The target is the E3 ubiquitin ligase NRDP1, isoform X1, from Paramuricea clavata.

Target sequence: MASYDTGYEDELFQHPVGPSSHCGICYNVVKNPVMCRHNEHLFCRACITRHLMNSQTCPSCLEPLTIDTLSQPSRTVMNLLSELKIHCQFFNRGCEKFIELGNLGRHVADCGFAPAVCSNEGCRLEVNKQDLLHHETAVCELRRV

Starting binder sequence: RLEMDKAELEREKERLIREHGHNVDRAAFLFSRIYINIAEASAPFLSQEEQEELFKYFRDLFKAMKRIIEANN

Predicted structure:
Amino acid sequence: MASYDTGYEDELFQHPVGPSSHCGICYNVVKNPVMCRHNEHLFCRACITRHLMNSQTCPSCLEPLTIDTLSQPSRTVMNLLSELKIHCQFFNRGCEKFIELGNLGRHVADCGFAPAVCSNEGCRLEVNKQDLLHHETAVCELRRV
Amino acid sequence: RLEMDKAELEREKERLIREHGHNVDRAAFLFSRIYINIAEASAPFLSQEEQEELFKYFRDLFKAMKRIIEANN
């Protein structure tokens, strides 16, 4: 069921986000933004792509629309979106940072609070990524000595 | 007699999940249509704050309906 709700929940952002940054289908802050060709209605790429499987119209203005005729937002619009400050998805594991949305993917890939599983044979412990090497080499009871 | 193995049970679960997803997609389409038509028609008469309140109202209503659809199926 996640396919209808691919944008970012409003509660994740440091400051309230205005309606003009929201997807017209899922009502979340837009993820991977694209626009309707005629009137620049804003959608998550995933949300509009699924809609276009069933109807070749913009759901907001009903003008003809296909995947091939979607418009990219301007650089100015993309910059405004990328500067929005959002929580890391690992907030509940200790990552208390607000990250610029444009950097969120890079941050999540490198976040020290991401879950990691010990690679020592027989160990199934999950630790934070930043602690993994120390656990594997110094703490794990199943490490090679 | 009718027998459903684990693989058939998983396929039936996936079918039901897709059916519920279709209903949510239809609701999203209708709310998008309703919201944007009202928002565009009313924009000359609403302050920025009132436009934001209108948006929040439709967002919260849609998310509540989504939860109801998902809970009842």

All structures and binding effects here are model predictions, not experimental findings.

The starting binder has no reliable placement on the target, so its Ala28, in helix 2, has no known partners. After A28P, is it predicted to bind more or less avidly? Apparently neither. The placement remains uncertain, and the starting design stays as the current lead.

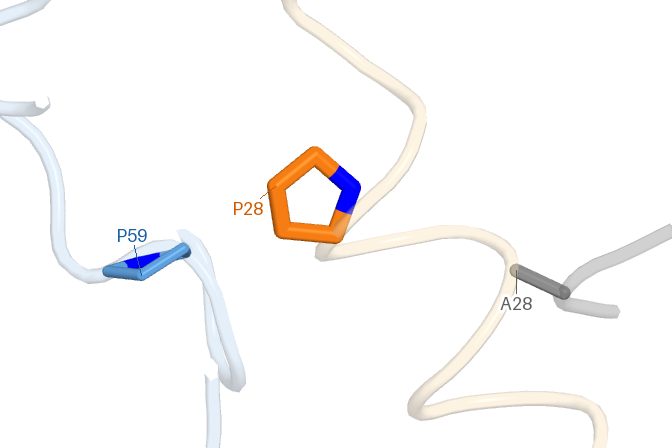
A28P near target Pro59, with the old binder laid onto the new pose; the old side chain is gray, the new one orange and target residues blue. Each close-up shows one of several predicted models, with close polar atoms joined by dashes; some don't hold up in repeat predictions, and the text doesn't count them.

The binder's Phe55, in helix 3, likewise has no assignable contacts. How does F55N compare with the current lead? It probably underperforms. Neither design docks convincingly, so contacts cannot say why, though asparagine offers less nonpolar surface and suits helices poorly.

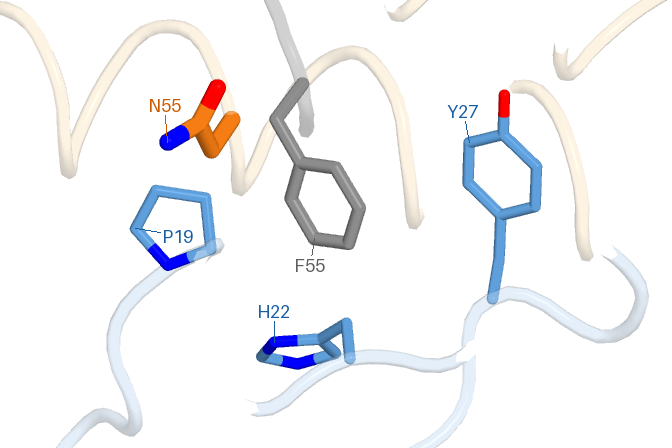
F55N with target Pro19, His22 and Tyr27.

Next door, Lys56 is equally unplaced. Could K56F weaken the interaction? Unlikely; it is predicted to strengthen it, and becomes the current lead. The binder now has a credible pose, with Phe56 against target Pro19 and His22. A flat, nonpolar ring plausibly suits this loop better than a flexible, charged chain.

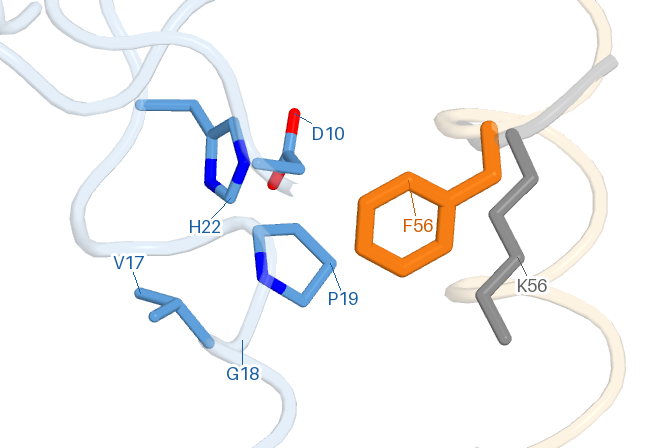
K56F with target Asp10, Val17, Gly18, Pro19 and His22.

In helix 3, the binder's Glu52 rests on target Pro19, while Ala71 has no lasting contact. Would the E52D+A71E variant be a stronger or a weaker candidate? Stronger, the model suggests, and both replacements are carried forward. Asp52 still meets Pro19 and Glu71 stays off the target, so the contacts neither explain the gain nor single out its source.

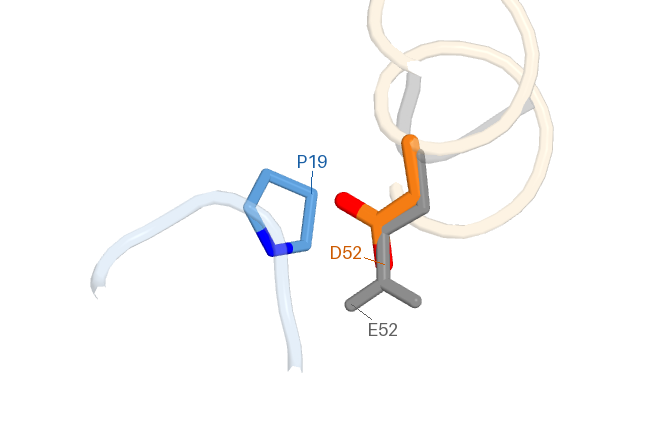
E52D with target Pro19.

The binder's Arg59, in helix 3, forms a salt bridge with target Asp10 and lies against Tyr27. After R59L, is predicted binding more or less avid? Much less, it seems, and the binder no longer docks reliably. Leucine is shorter and cannot pair with an acid, which probably removes an anchor.

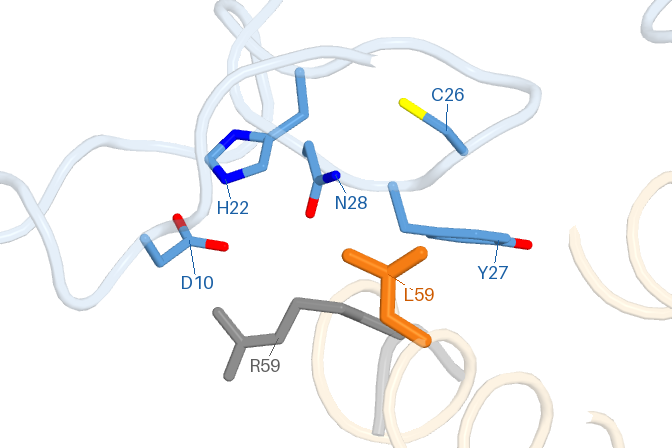
R59L laid onto the earlier pose, with target Asp10, His22, Cys26, Tyr27 and Asn28.

Phe56 of the current lead covers target Gly18, Pro19 and His22. How does F56N measure up? It probably falls far short. Asn56 keeps no steady hold and the pose shifts, costing binder Arg33 its hydrogen bond to the target's Pro59 backbone and binder Phe58 its contact with Tyr27. A small polar group apparently cannot replace the ring.

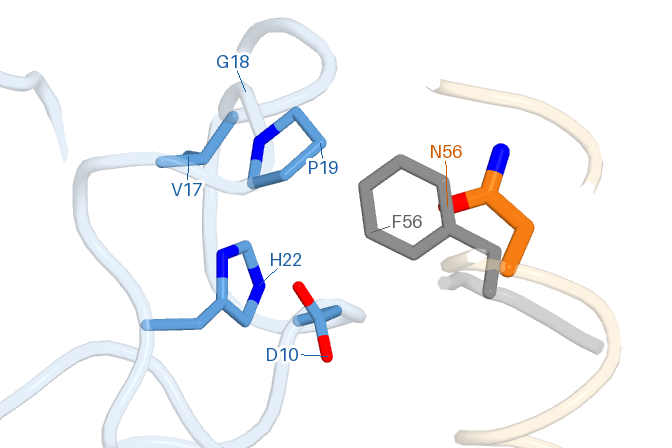
F56N with target Asp10, Val17, Gly18, Pro19 and His22.

The binder's Ile36, in helix 2, touches target Ser60, and its Phe55 nestles against Pro19, His22 and Tyr27. Could I36V+F55L weaken the interaction? Yes, the prediction is far weaker, with no dependable pose. Both replacements remove nonpolar bulk from the interface, and either or both could be responsible.

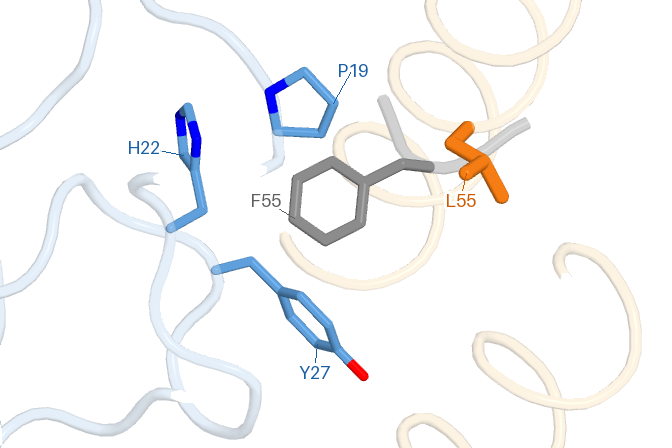
F55L with target Pro19, His22 and Tyr27.

Gly21, in a binder loop, just grazes target Arg50. Would G21R make a stronger or a weaker candidate? Weaker, by prediction. Arg21 only brushes target Ser3 and Arg50. It may bring like charges too close, or the loop may need glycine's freedom to turn.

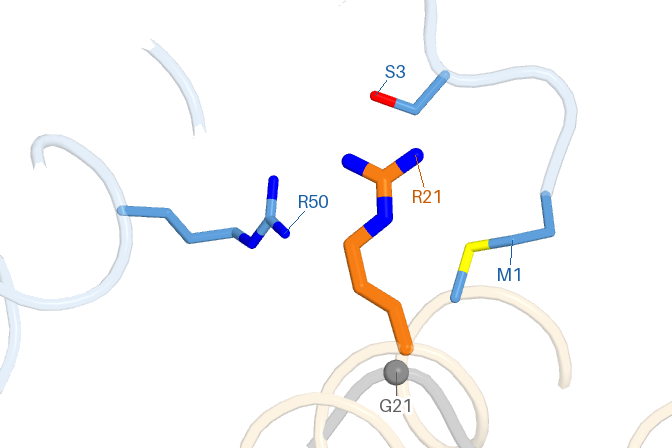
G21R with target Met1, Ser3 and Arg50.

From helix 2, the binder's Arg33 hydrogen bonds to the backbone of target Pro59 and Ser60 and leans on Leu62. After R33W, is the binder expected to bind more or less avidly? Less, it seems. Tryptophan keeps the Leu62 contact but not those bonds. Binder Ser32 also loses its bond to the target's Gly24 backbone, and the binder's Phe31 backbone its bond to Tyr27. Arginine's reach and multiple donors probably suit this loop's exposed backbone better.

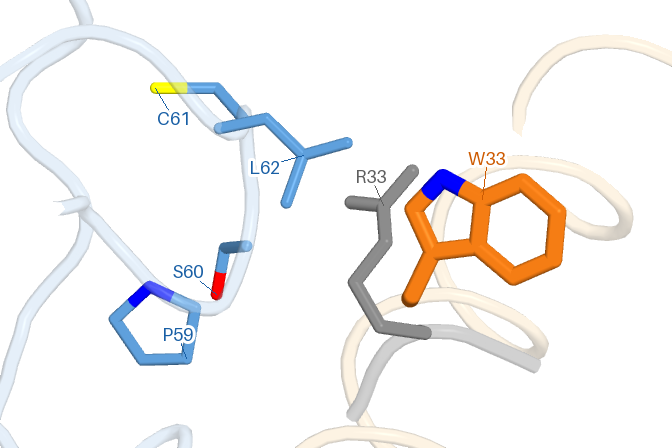
R33W with target Pro59, Ser60, Cys61 and Leu62.

Back at binder Arg59, which pairs with target Asp10 and lies on Tyr27, how does R59F compare with the current lead? It probably does far worse, and its placement becomes uncertain. A ring could in principle stack on Tyr27, but like leucine it offers Asp10 nothing, suggesting that the charge matters.

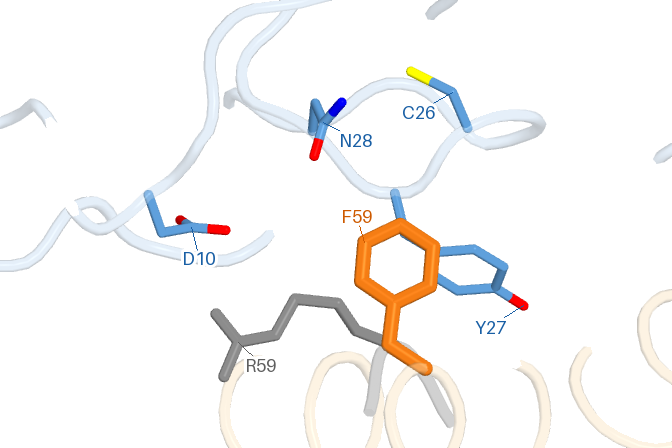
R59F laid onto the earlier pose, with target Asp10, Cys26, Tyr27 and Asn28.

In helix 2, the binder's Ala28 skims target Ile25, and Phe29 sits on His51 and Pro59. Could A28E+F29Y weaken the interaction? Yes, it likely does in the model. Glu28 gains a salt bridge with target Arg50 and Tyr29 keeps the old partners, but target Tyr27 loses touch with binder Phe58 and the Phe31 backbone. A new salt bridge need not mean a net gain, though neither replacement can be blamed alone.

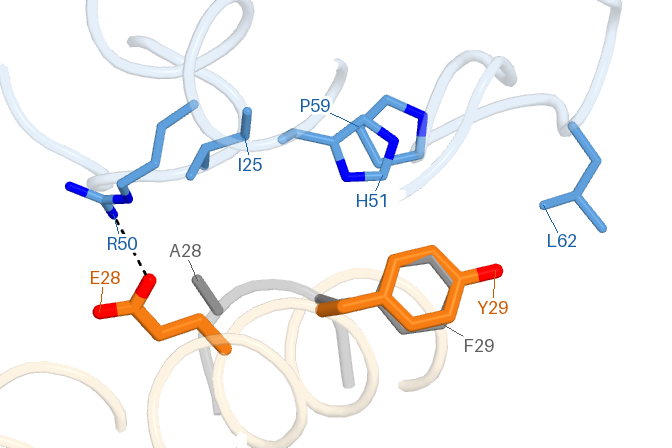
A28E+F29Y with target Ile25, Arg50, His51, Pro59 and Leu62.

The binder's Phe55 meets target Pro19, His22 and Tyr27. Would F55M be a stronger or a weaker candidate? Much weaker, the model indicates, with no settled pose. Methionine is nonpolar and fairly large, so this lone replacement suggests that the site needs a rigid aromatic face as well as hydrophobicity.

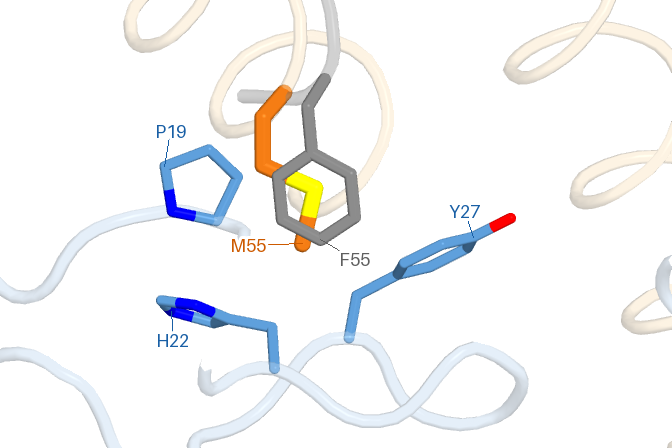
F55M with target Pro19, His22 and Tyr27.

Beside it, Phe56 lies over target Gly18, Pro19 and His22. After F56H, is modelled binding more or less avid? Far less, it seems, and the binder cannot be placed with confidence. Histidine is aromatic too, but probably too small and polar for this patch.

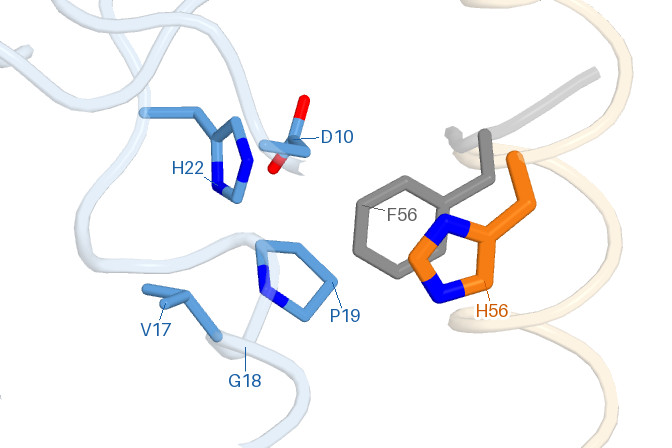
F56H with target Asp10, Val17, Gly18, Pro19 and His22.

The binder's Asp52 touches target Pro19. How does D52F fare against the current lead? It probably matches it, and is not kept. Phe52 also touches Pro19, while binder Ser32 takes over from the Phe31 backbone in hydrogen bonding to target Tyr27, and packs against it too. Since both an acid and a ring are tolerated, position 52 may be peripheral.

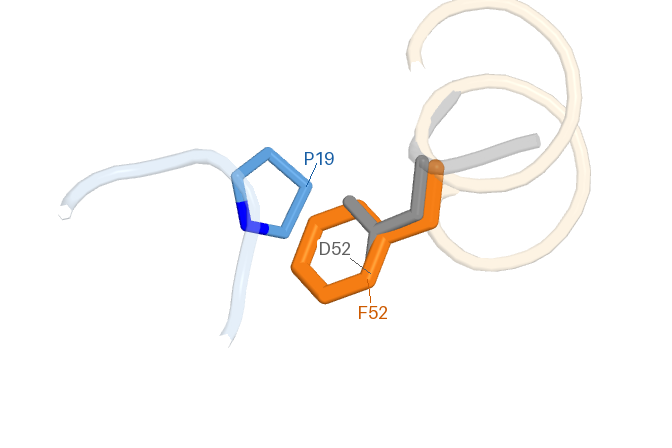
D52F with target Pro19.

The binder's Gly21 hardly reaches target Arg50, whereas Phe55 contacts Pro19, His22 and Tyr27. Could G21I+F55I weaken the interaction? Yes, it is predicted to weaken it greatly, leaving no trustworthy pose. Both positions have already resisted change, so a stiffer loop, the missing ring or both may be at fault.

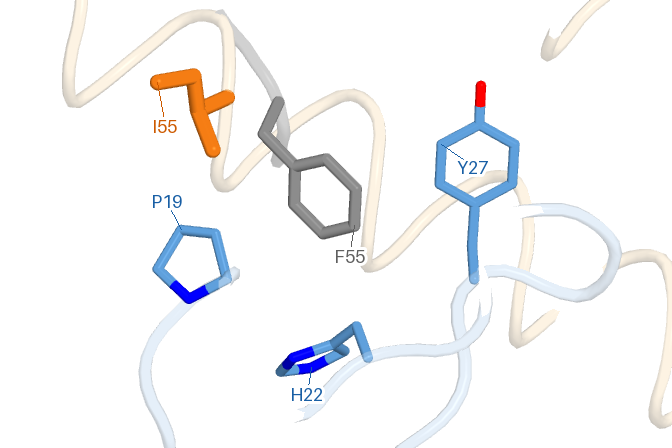
F55I laid onto the earlier pose, with target Pro19, His22 and Tyr27.

The binder's Val24, in helix 2, makes no sustained contact, while Phe56 covers target Gly18, Pro19 and His22. Would V24A+F56Y be a stronger or a weaker candidate? Far weaker, as computed. Ala24 stays off the target. Tyr56 hydrogen bonds to the target's Val17 backbone and keeps Pro19, but leaves Gly18 and His22. Target Tyr27 gains binder Tyr35 but loses Phe58 and the Phe31 backbone. The hydroxyl may pull the ring out of place, although V24A could also contribute.

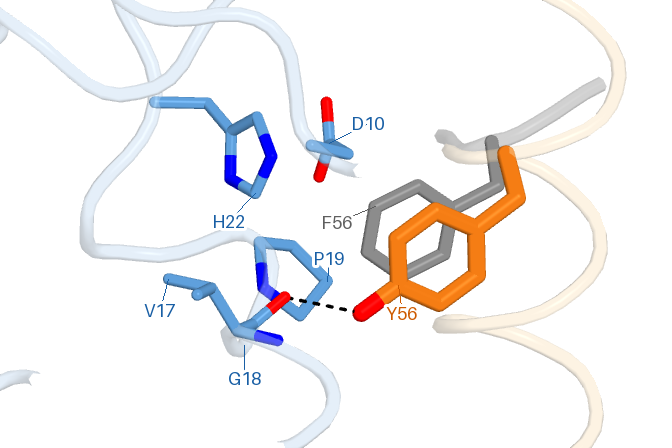
F56Y with target Asp10, Val17, Gly18, Pro19 and His22.

Ile17, in the binder's helix 1, has no regular partner on the target. After I17L, is predicted binding more or less avid? Apparently neither, so the current lead stands. Leu17 reaches target Met1 and binder Phe29 picks up Leu62, while binder Arg33 loses its bond to the Pro59 backbone. These changes may roughly cancel.

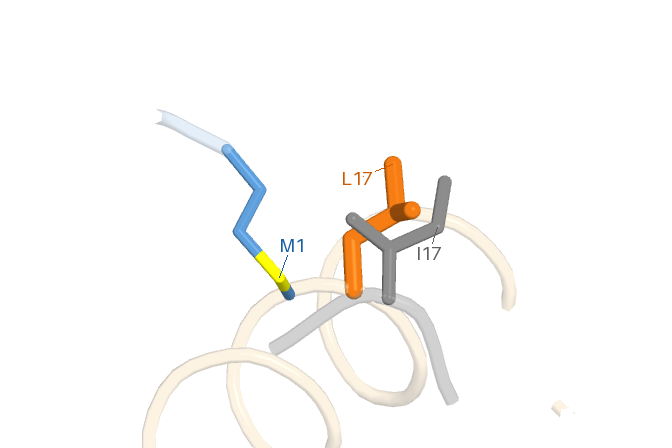
I17L with target Met1.

Also in helix 1, Asp5 makes no steady contact with the target. How does D5A compare with the current lead? It probably outperforms it by a wide margin, and is kept. Ala5 stays clear of the target too. Binder Ser32 trades its bond to the target's Gly24 backbone for a hydrogen bond and packing with Tyr27, which lets go of the Phe31 backbone. D52F shows a similar rearrangement without benefit, so the contacts do not explain the gain. Alanine may stabilize the helix, or removing a negative charge may help.

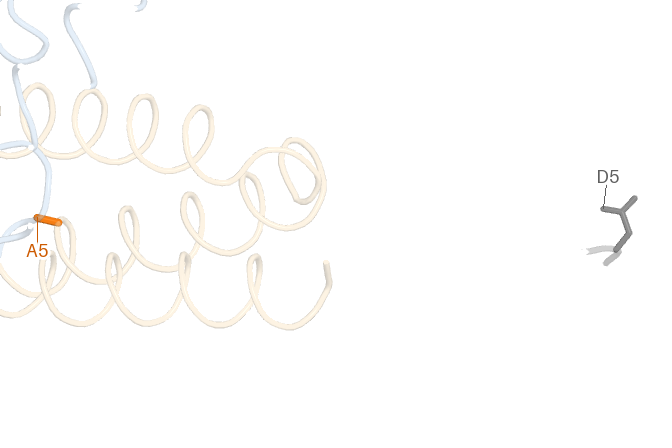
D5A, with the old binder laid onto the new pose and no target residue close enough to draw.

The best design overall carries D5A+E52D+K56F+A71E. It is predicted to bind far better than the start, with a confidently modelled interface.

Final binder sequence: RLEMAKAELEREKERLIREHGHNVDRAAFLFSRIYINIAEASAPFLSQEEQDELFFYFRDLFKAMKRIIEENN

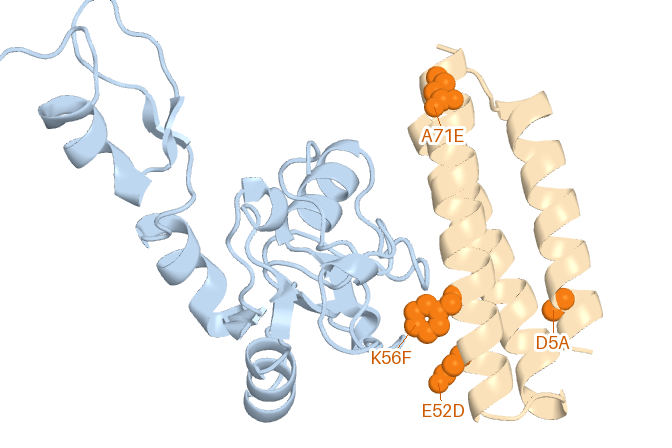
The whole final complex, with the target pale blue, the binder pale orange and side chains that differ from the start as orange spheres.

The predictions favor a binder that grips this target with helices 2 and 3. In helix 3, they call for phenylalanine at both 55 and 56, together covering target Gly18, Pro19, His22 and Tyr27, and for arginine at 59 to pair with Asp10. In helix 2, they prefer arginine at 33, bonding to the target's Ser60 backbone and resting on Leu62.

Other modelled contacts are never tested alone. Binder Ser32, Phe58 and Phe62 surround target Tyr27, with Phe62 also touching Cys26. Binder Phe29 sits on target His51 and Pro59, and binder Ile36 on Ser60. Salt bridges join binder Asp25 to target Arg50 and binder Lys63 to target Glu9, and Lys63 also hydrogen bonds to Asn28.

Elsewhere in the binder, the predictions favor alanine at 5 and glycine at 21, and allow some latitude at 17 and 52. They argue against nonaromatic side chains at 55, polar ones at 56, and hydrophobic substitutes for either interface arginine.